# Reading a nanobody interface with a GAF domain protein

The target was a GAF domain-containing protein from Lactobacillaceae, and the sequence used may represent just one domain. The site lay mainly on helices near the two ends of that sequence, combining small and hydrophobic side chains with several acidic ones.

Target sequence: MTPIDSLLPAQLAALSEGETNPITIMANASALLFHALDAVNWAGVYLFSARTGTLDLGPFNGEVACTHIEPGKGVVGTAYAKNQALRVPDVHQFAGHIACDAASNAEIVLPLRHAGQVFGILDIDSTTFDRFSEADEQVLGKFADCLADSLDAATLAKVY

Starting nanobody sequence: EVQLVESGGRLVRTGGSLRLSCAASGLTSSRYSLSWFRQAPGKEREVVADINWTGRILWHADFVKGRFTISRDNAKNTVYLQMNSLKPEDTAVYYCANLVRVNRTFTYHWGQGTQVTVSS

Folding the sequences together gives this model.
């Protein structure tokens, strides 16, 4: 398993340079992850919506996915509620797992934050068990932080 | 055209401190990231640290942990590398760089470099 390239956060910053449209930024971020990481079958974003009270599906690459996830439910909902990254080596052993894609075996989720407050979750699935190491989590955490820096809160609120 | 101009490299003694500057011009957006790289004699360039437009450090090499700090002043379009506790193995040409996307490829736009020499 090839270690995740530590340049990924800088590559996202380069893709986002001069771009203000959050849909465009999130779409390119998901494509970058999906194509740069081996054994990944899904990469995308969930964003909290005050209108629905759920984490709603944002841009992604992979098979069709769950459109609404309740805070506290599943890997994504738990990371949101705890404001905490989760690295799940086997999703089938995660209490309350939501199986949006049956091919997924491992999952890592990273909070997207503005001023410490989580507003969304970066979600990455793999068909390989235990795909994501602690070193991988560090790189992907920086990626998530960079993604959140690129997303304007006022512009996001117009969509979500 | 993008221009990156490094300055501040000089001879310093082991244990000394030095601050490098990178003045950026010709960039079409205020939302850009900058990196410091270094290249020691006979070695390939290696990344030292990356910083985005908000001042968030995106990455830094293990060999500089606790000794080097990247920062930026957006009013001056300048990025700094504060180097403390310098060692002879830090001797290198230090480059400022801006990562850009050209078509489907990520490419660095490089400055000319500034020489740092650390004597024992």
């Amino acid at each position: 398993m090839t270690p995740i390239d530590s340049l990924l956060p800088a590559q996202l910053a380069a893709l986002s340079e001069g771009e203000t449209n959050p849909i465009t930024i999130m779409a390119n971020a998901s494509a970058l992850l999906f194509h740069a990481l081996d054994a990944v079958n899904w990469a995308g974003v969930y964003l909290f919506s005050a209108r629905t009270g759920t984490l709603d599906l944002g841009p992604f690459n992979g098979e069709v996915a769950c459109t609404h996830i309740e805070p506290g439910k599943g890997v994504v909902g738990t990371a949101y509620a705890k404001n905490q990254a989760l690295r799940v080596p086997d999703v089938h052993q995660f209490a309350g797992h939501i199986a949006c894609d049956a091919a997924s075996n491992a999952e890592i989720v990273l909070p997207l934050r503005h001023a410490g407050q989580v507003f969304g979750i970066l979600d990455i699935d793999s068909t390989t068990f235990d795909r994501f190491s602690e070193a991988d989590e560090q790189v992907l955490g920086k990626f998530a932080d960079c993604l959140a820096d690129s997303l304007d809160a006022a512009t996001l609120a117009k969509v979500y | 055209e993008v221009q990156l101009v490094e300055s501040g490299g000089r001879l310093v003694r082991t244990g000394g401190s030095l601050r490098l500057s990178c003045a950026a011009s010709g960039l079409t957006s205020s939302r850009y990231s900058l990196s410091w790289f270094r290249q020691a004699p006979g070695k390939e360039r290696e990344v030292v640290a990356d910083i985005n437009w908000t001042g968030r450090i995106l990455w830094h090499a293990d060999f500089v942990k606790g000794r080097f700090t990247i920062s930026r002043d957006n009013a001056k379009n300048t990025v700094y590398l504060q180097m403390n506790s310098l060692k002879p193995e830090d001797t290198a040409v230090y480059y400022c760089a801006n990562l850009v996307r050209v078509n489907r490829t990520f490419t660095y736009h490089w400055g000319q470099g500034t020489q740092v020499t650390v004597s024992s």

All structures were predicted, and every effect came from a computed assessment of the interface rather than a measurement. Residues were numbered sequentially along each chain, without an antibody numbering scheme. Each variant was built on and compared with the incumbent, the best design up to that point.

## CDR1 and the neighbouring binding loops

Where W53Y and N98F were made together, predicted affinity fell sharply. The binder's Trp53, in CDR2, had rested against target Ala13 and Ser150, while its Asn98, in CDR3, only grazed target Glu17. The variant could not be placed reliably on the target, and neither substitution could be blamed alone.

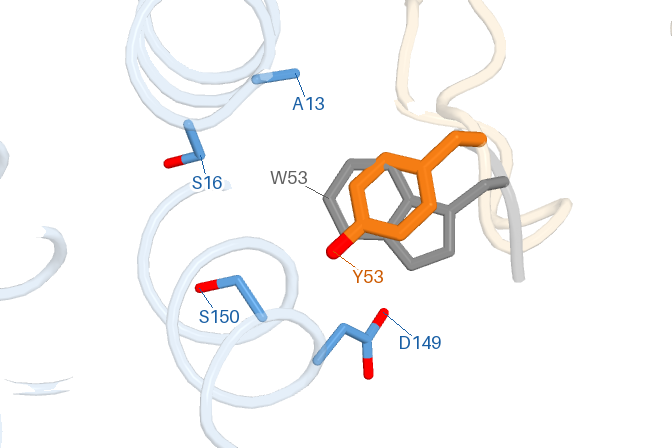
W53Y is shown with the old side chain in gray, the new one in orange, and target Ala13, Ser16, Asp149 and Ser150 in blue. Each close-up shows one of several predicted models, with close polar atoms joined by dashes; a bond that most other predictions lack is treated as absent in the text.

Checked in silico, R31S looked like a severe downgrade. Arg31 in CDR1 had hydrogen-bonded to the target backbone at Glu19 and Ser150, and with serine no dependable binding pose emerged. Serine was probably too short to bridge these two segments of the target.

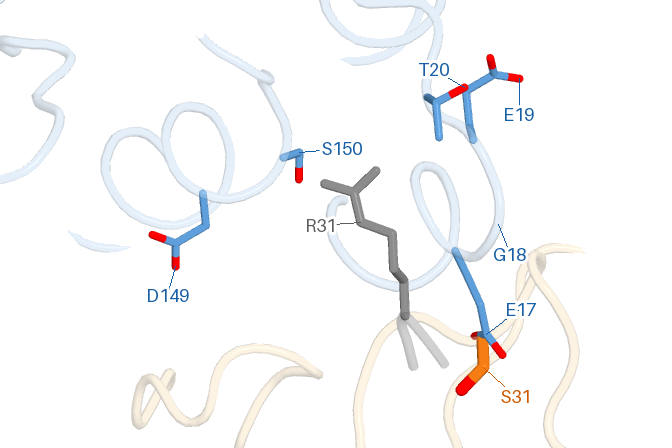
R31S is overlaid on the earlier pose, near target Glu17, Gly18, Glu19 and Ser150.

The modelled complex bearing N98G was likely much looser than the incumbent's. The binder's Asn98 had only brushed target Glu17, so contacts did not explain why the pose became uncertain. Glycine may have made the base of CDR3 too flexible.

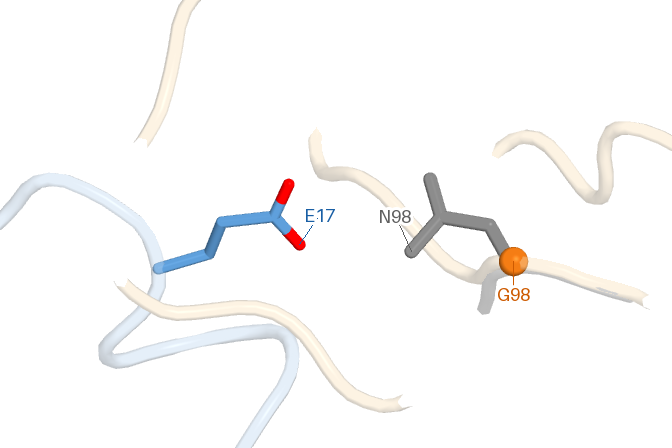
N98G is overlaid on the earlier pose beside target Glu17.

I'd call S29H a predicted winner for binding. Ser29 in CDR1 had scarcely reached target Gly18, whereas histidine lay against both Glu17 and Gly18. Glycine leaves the backbone exposed, which plausibly gave the ring a surface to cover. This variant became the incumbent.

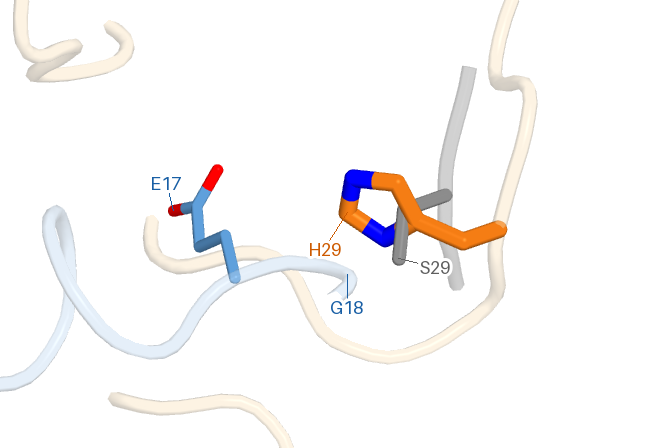
S29H is shown with target Glu17 and Gly18.

## CDR2 and CDR3 along the helices

Where N52L and V100F were combined, predicted affinity climbed. The binder's Asn52 had hydrogen-bonded to target Asp149; leucine instead nestled against that residue, Ala13 and Cys146. In CDR3, Phe100 skimmed target Ala14 just as valine had, and the binder's Trp53 gained contact with target Ser16. Broader packing may have helped, though neither substitution was tested alone. Both were carried forward.

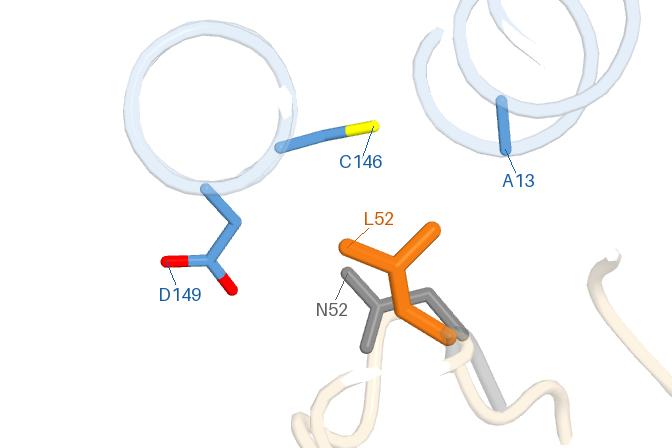
N52L is shown with target Ala13, Cys146 and Asp149.

Checked in silico, T54S with R101F looked like a major downgrade. The binder's Thr54 had touched and hydrogen-bonded to target Asp149, but serine bonded to target Glu17 in a shifted pose. Phe101 in CDR3 kept arginine's contact with target Leu15, while the binder's His29 lost both its partners. This pair alone could not show which substitution was responsible.

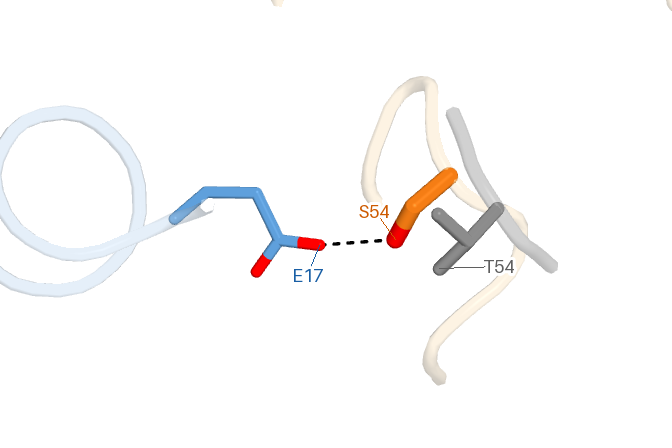
T54S is shown near target Glu17, with the old binder overlaid on the new pose.

The modelled complex bearing R56H was likely far looser than the incumbent's. Arg56 in CDR2 had formed salt bridges with target Asp145 and Asp149. Histidine touched the first and hydrogen-bonded to the second, but both bridges disappeared, and the binder's Leu52 and Trp53 left target Ala13. A shorter, mostly neutral side chain seemed a poor match for this acidic pair.

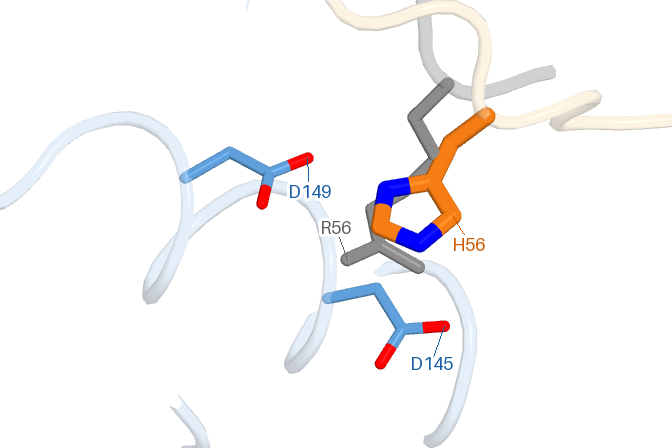
R56H is shown with target Asp145 and Asp149.

I'd call L99R a predicted loser for binding. Leu99 in CDR3 had covered target Ala10, Gln11 and Ala14. Arginine kept the alanines but lost Gln11, although the binder's Trp59 picked up target Leu7. The alanine methyl groups probably offered little compensation for partly burying a charge.

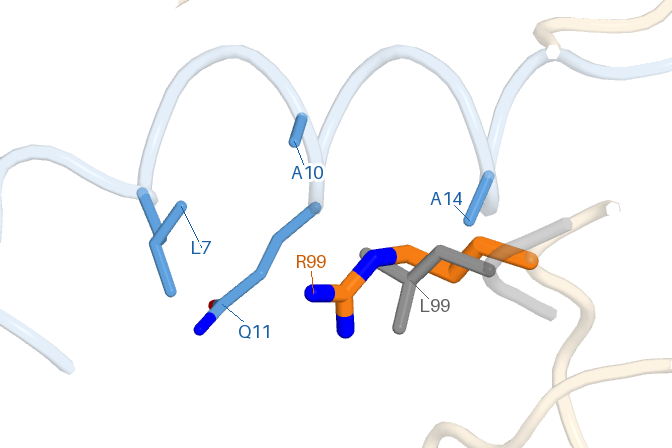
L99R is shown with target Leu7, Ala10, Gln11 and Ala14.

Where R101F was made alone, predicted affinity rose. Both old and new side chains leaned on target Leu15, but a nonpolar ring presumably suited that leucine better. Because the earlier pair had been built on the same incumbent, this result pointed to T54S as its harmful member, at least in that combination. R101F was kept.

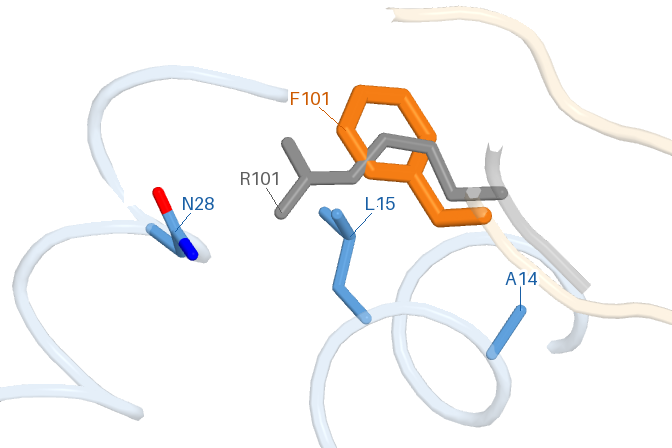
R101F is shown with target Ala14, Leu15 and Asn28.

Checked in silico, S33V with W53V looked like a steep downgrade. The binder's Ser33 had hardly met target Ala13 and Glu17, whereas Val33 pressed on target Ala13 and Ala14. At position 53, valine exchanged tryptophan's target partners, Ala13, Ser16 and Ser150, for Glu17. The pose moved, and the binder's Arg31 lost its hydrogen bonds to the target backbone at Gly18 and Glu19.

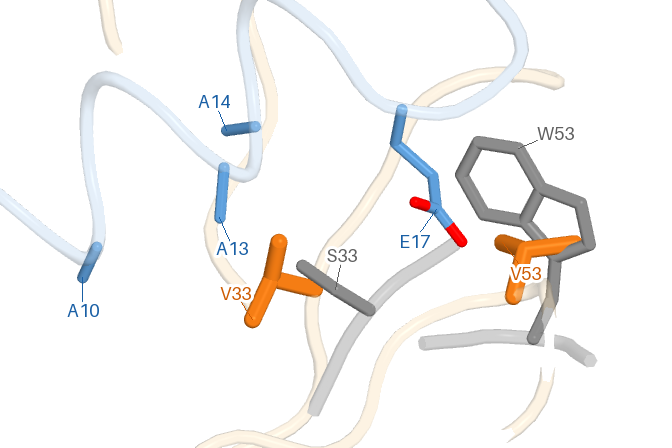
S33V and W53V are shown with target Ala10, Ala13, Ala14 and Glu17, with the old binder overlaid on the new pose.

The modelled complex bearing W53N was likely looser than the incumbent's. Asparagine made no lasting contact where tryptophan had spanned both helices. Framework Val47 gained target Leu7, but CDR1 again lost contacts at target Gly18 and Glu19, suggesting that the large ring also helped position the adjacent binder loop.

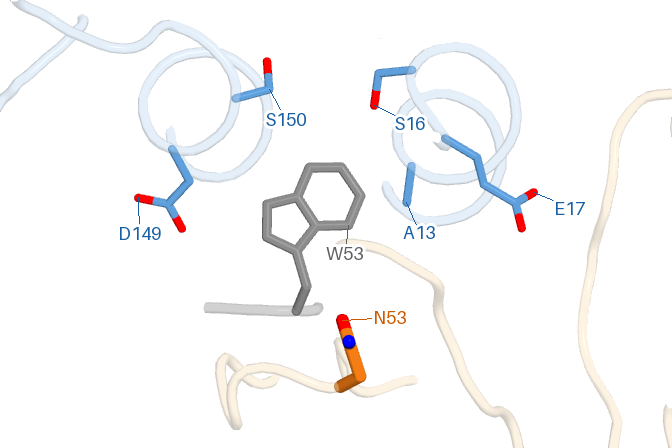
W53N is shown with target Ala13, Ser16, Glu17, Asp149 and Ser150.

I'd call L58I a big predicted winner for binding. Leu58 in CDR2 had sat against target Pro9 and Cys146; isoleucine instead hydrogen-bonded through its backbone to target Lys142. The binder's Arg31 traded bonds to target Gly18 and Ser150 for bonds to Ser16, its Ser33 gained target Ala10, and its Tyr32 left target Glu17. Branching closer to the backbone may have let the loops settle differently. This variant became the incumbent.

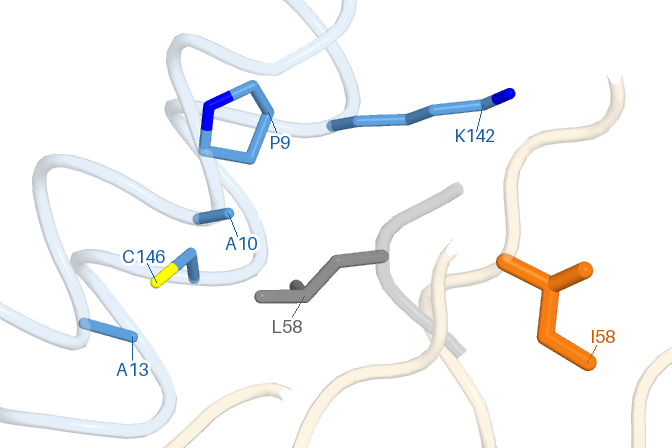
L58I is shown with target Pro9, Ala10, Ala13, Lys142 and Cys146.

## Aromatic side chains and their neighbours

Where Y32V and F101S were made together, predicted affinity dropped steeply. The binder's Tyr32 had only grazed target Ala13, while valine met target Glu17. Its Phe101 had by now covered target Ala14 and Leu15, which serine scarcely reached. Lost hydrophobic packing was a plausible cause, but the two effects were not separated.

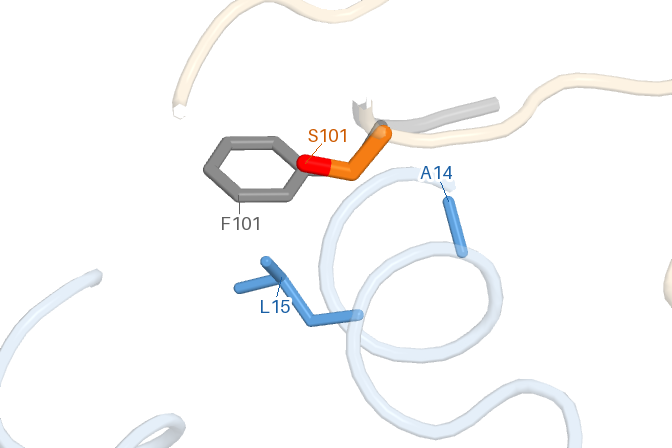
F101S is shown with target Ala14 and Leu15.

Checked in silico, Y32K with F106G looked like a drastic downgrade. Phe106 in CDR3 had contacted target Gln11, Ala14, Leu15 and Leu32. Glycine removed that ring, while lysine put a charge in place of the binder's lightly engaged Tyr32. No reliable pose remained, and either substitution could have contributed.

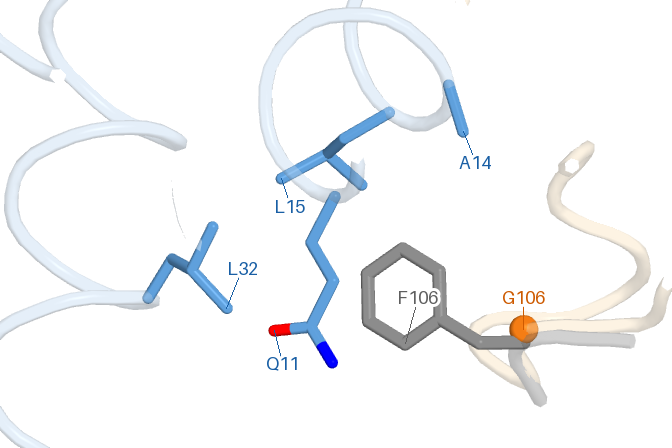
F106G is overlaid on the earlier pose, near target Gln11, Ala14, Leu15 and Leu32.

The modelled complex bearing R31H and Y108L was likely much looser than the incumbent's. The binder's Arg31 had hydrogen-bonded to target Ser16 and Glu19, whereas histidine merely brushed target Ala14 in an altered pose. Its Leu108 met target Leu7 more fully than tyrosine had. The result echoed R31S, although Y108L could not be cleared.

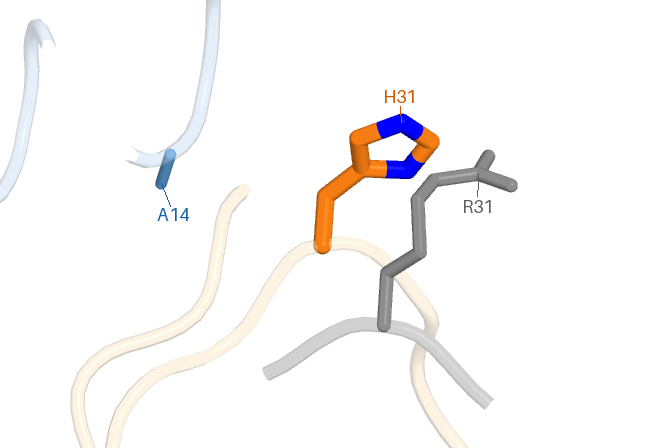
R31H is shown near target Ala14, with the old binder overlaid on the new pose.

I'd call I57R a heavy predicted loser for binding. Ile57 in CDR2 had fitted against target Lys142, Asp145 and Cys146. Arginine instead touched target Ala13 and hydrogen-bonded to Ser150, as the nanobody shifted and its His29 lost contact. Despite the acidic residues nearby, this spot apparently suited a compact hydrophobic side chain.

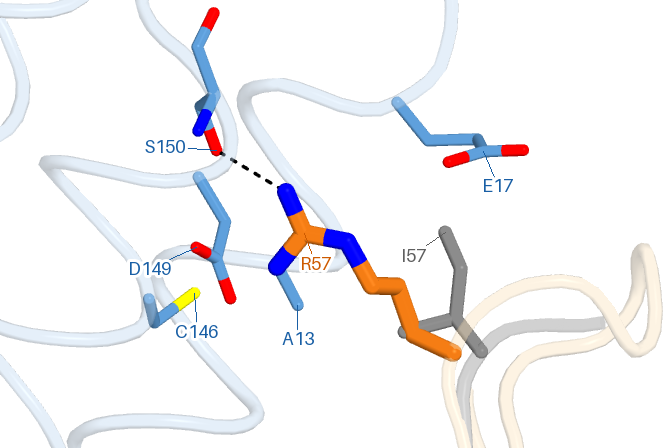
I57R is shown near target Ala13, Cys146, Asp149 and Ser150, with the old binder overlaid on the new pose.

Where Y32G was made, predicted affinity plunged. Tyrosine's faint contact with target Ala13 gave way to a hydrogen bond from the glycine backbone to target Glu17. The pose changed, and the binder's His29 left target Glu17 and Gly18. Tyrosine's own contact could not explain so large a loss; it may have supported the shape of CDR1.

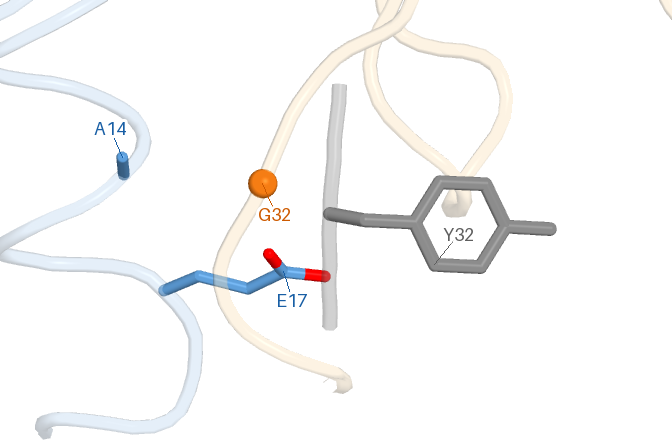
Y32G is shown near target Ala14 and Glu17, with the old binder overlaid on the new pose.

Checked in silico, H29Y looked like a large downgrade. Tyrosine lay against target Glu17 and Gly18 just as histidine had, so local contacts offered no explanation. Farther away, the binder's Arg56 regained a salt bridge to target Asp145, but its Val47, Leu52 and Ile57 lost target Leu7, Ala10 and Lys142, respectively.

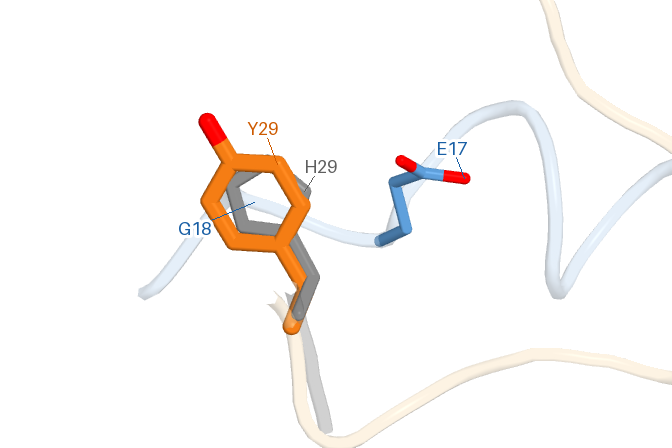
H29Y is shown with target Glu17 and Gly18.

## The interface as a whole

The best design carried S29H, N52L, L58I, V100F and R101F. It was predicted to bind far better than the start, with a confidently modelled interface.

Final nanobody sequence: EVQLVESGGRLVRTGGSLRLSCAASGLTHSRYSLSWFRQAPGKEREVVADILWTGRIIWHADFVKGRFTISRDNAKNTVYLQMNSLKPEDTAVYYCANLFFVNRTFTYHWGQGTQVTVSS

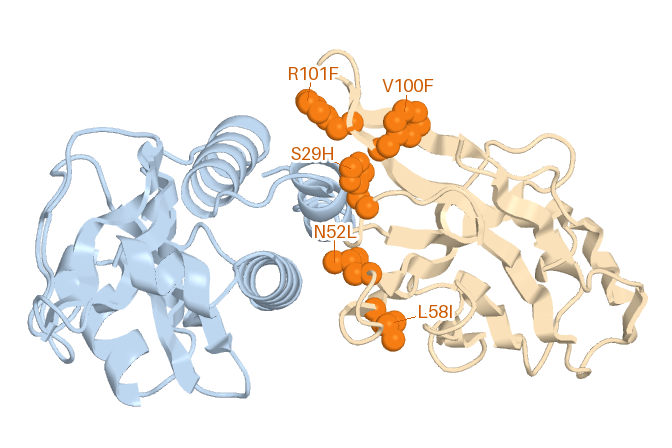
The final complex is shown with the target in pale blue, the binder in pale orange, and side chains that differ from the start as orange spheres.

The predictions favored hydrophobic cover for the target helix from Ala10 to Leu15, supplied by the binder's Leu99, Phe101 and Phe106. In CDR2, they favored Leu52 and the large Trp53 ring spanning both helices, with compact Ile57 and Ile58 beside target Lys142. In CDR1, they favored histidine at position 29, a long hydrogen-bond donor in Arg31, and keeping Tyr32 despite its slight contact.

The predictions argued against arginine at binder positions 57 and 99, glycine at 32 and 98, tyrosine at 29, and smaller side chains at 31 and 53. They also favored keeping the binder's Thr54 and Arg56 near the target's aspartates, although both were tested before L58I rearranged the contacts. Overall, the preferred binder laid nonpolar side chains across the two helices and hydrogen-bonded to the target backbone at their edge.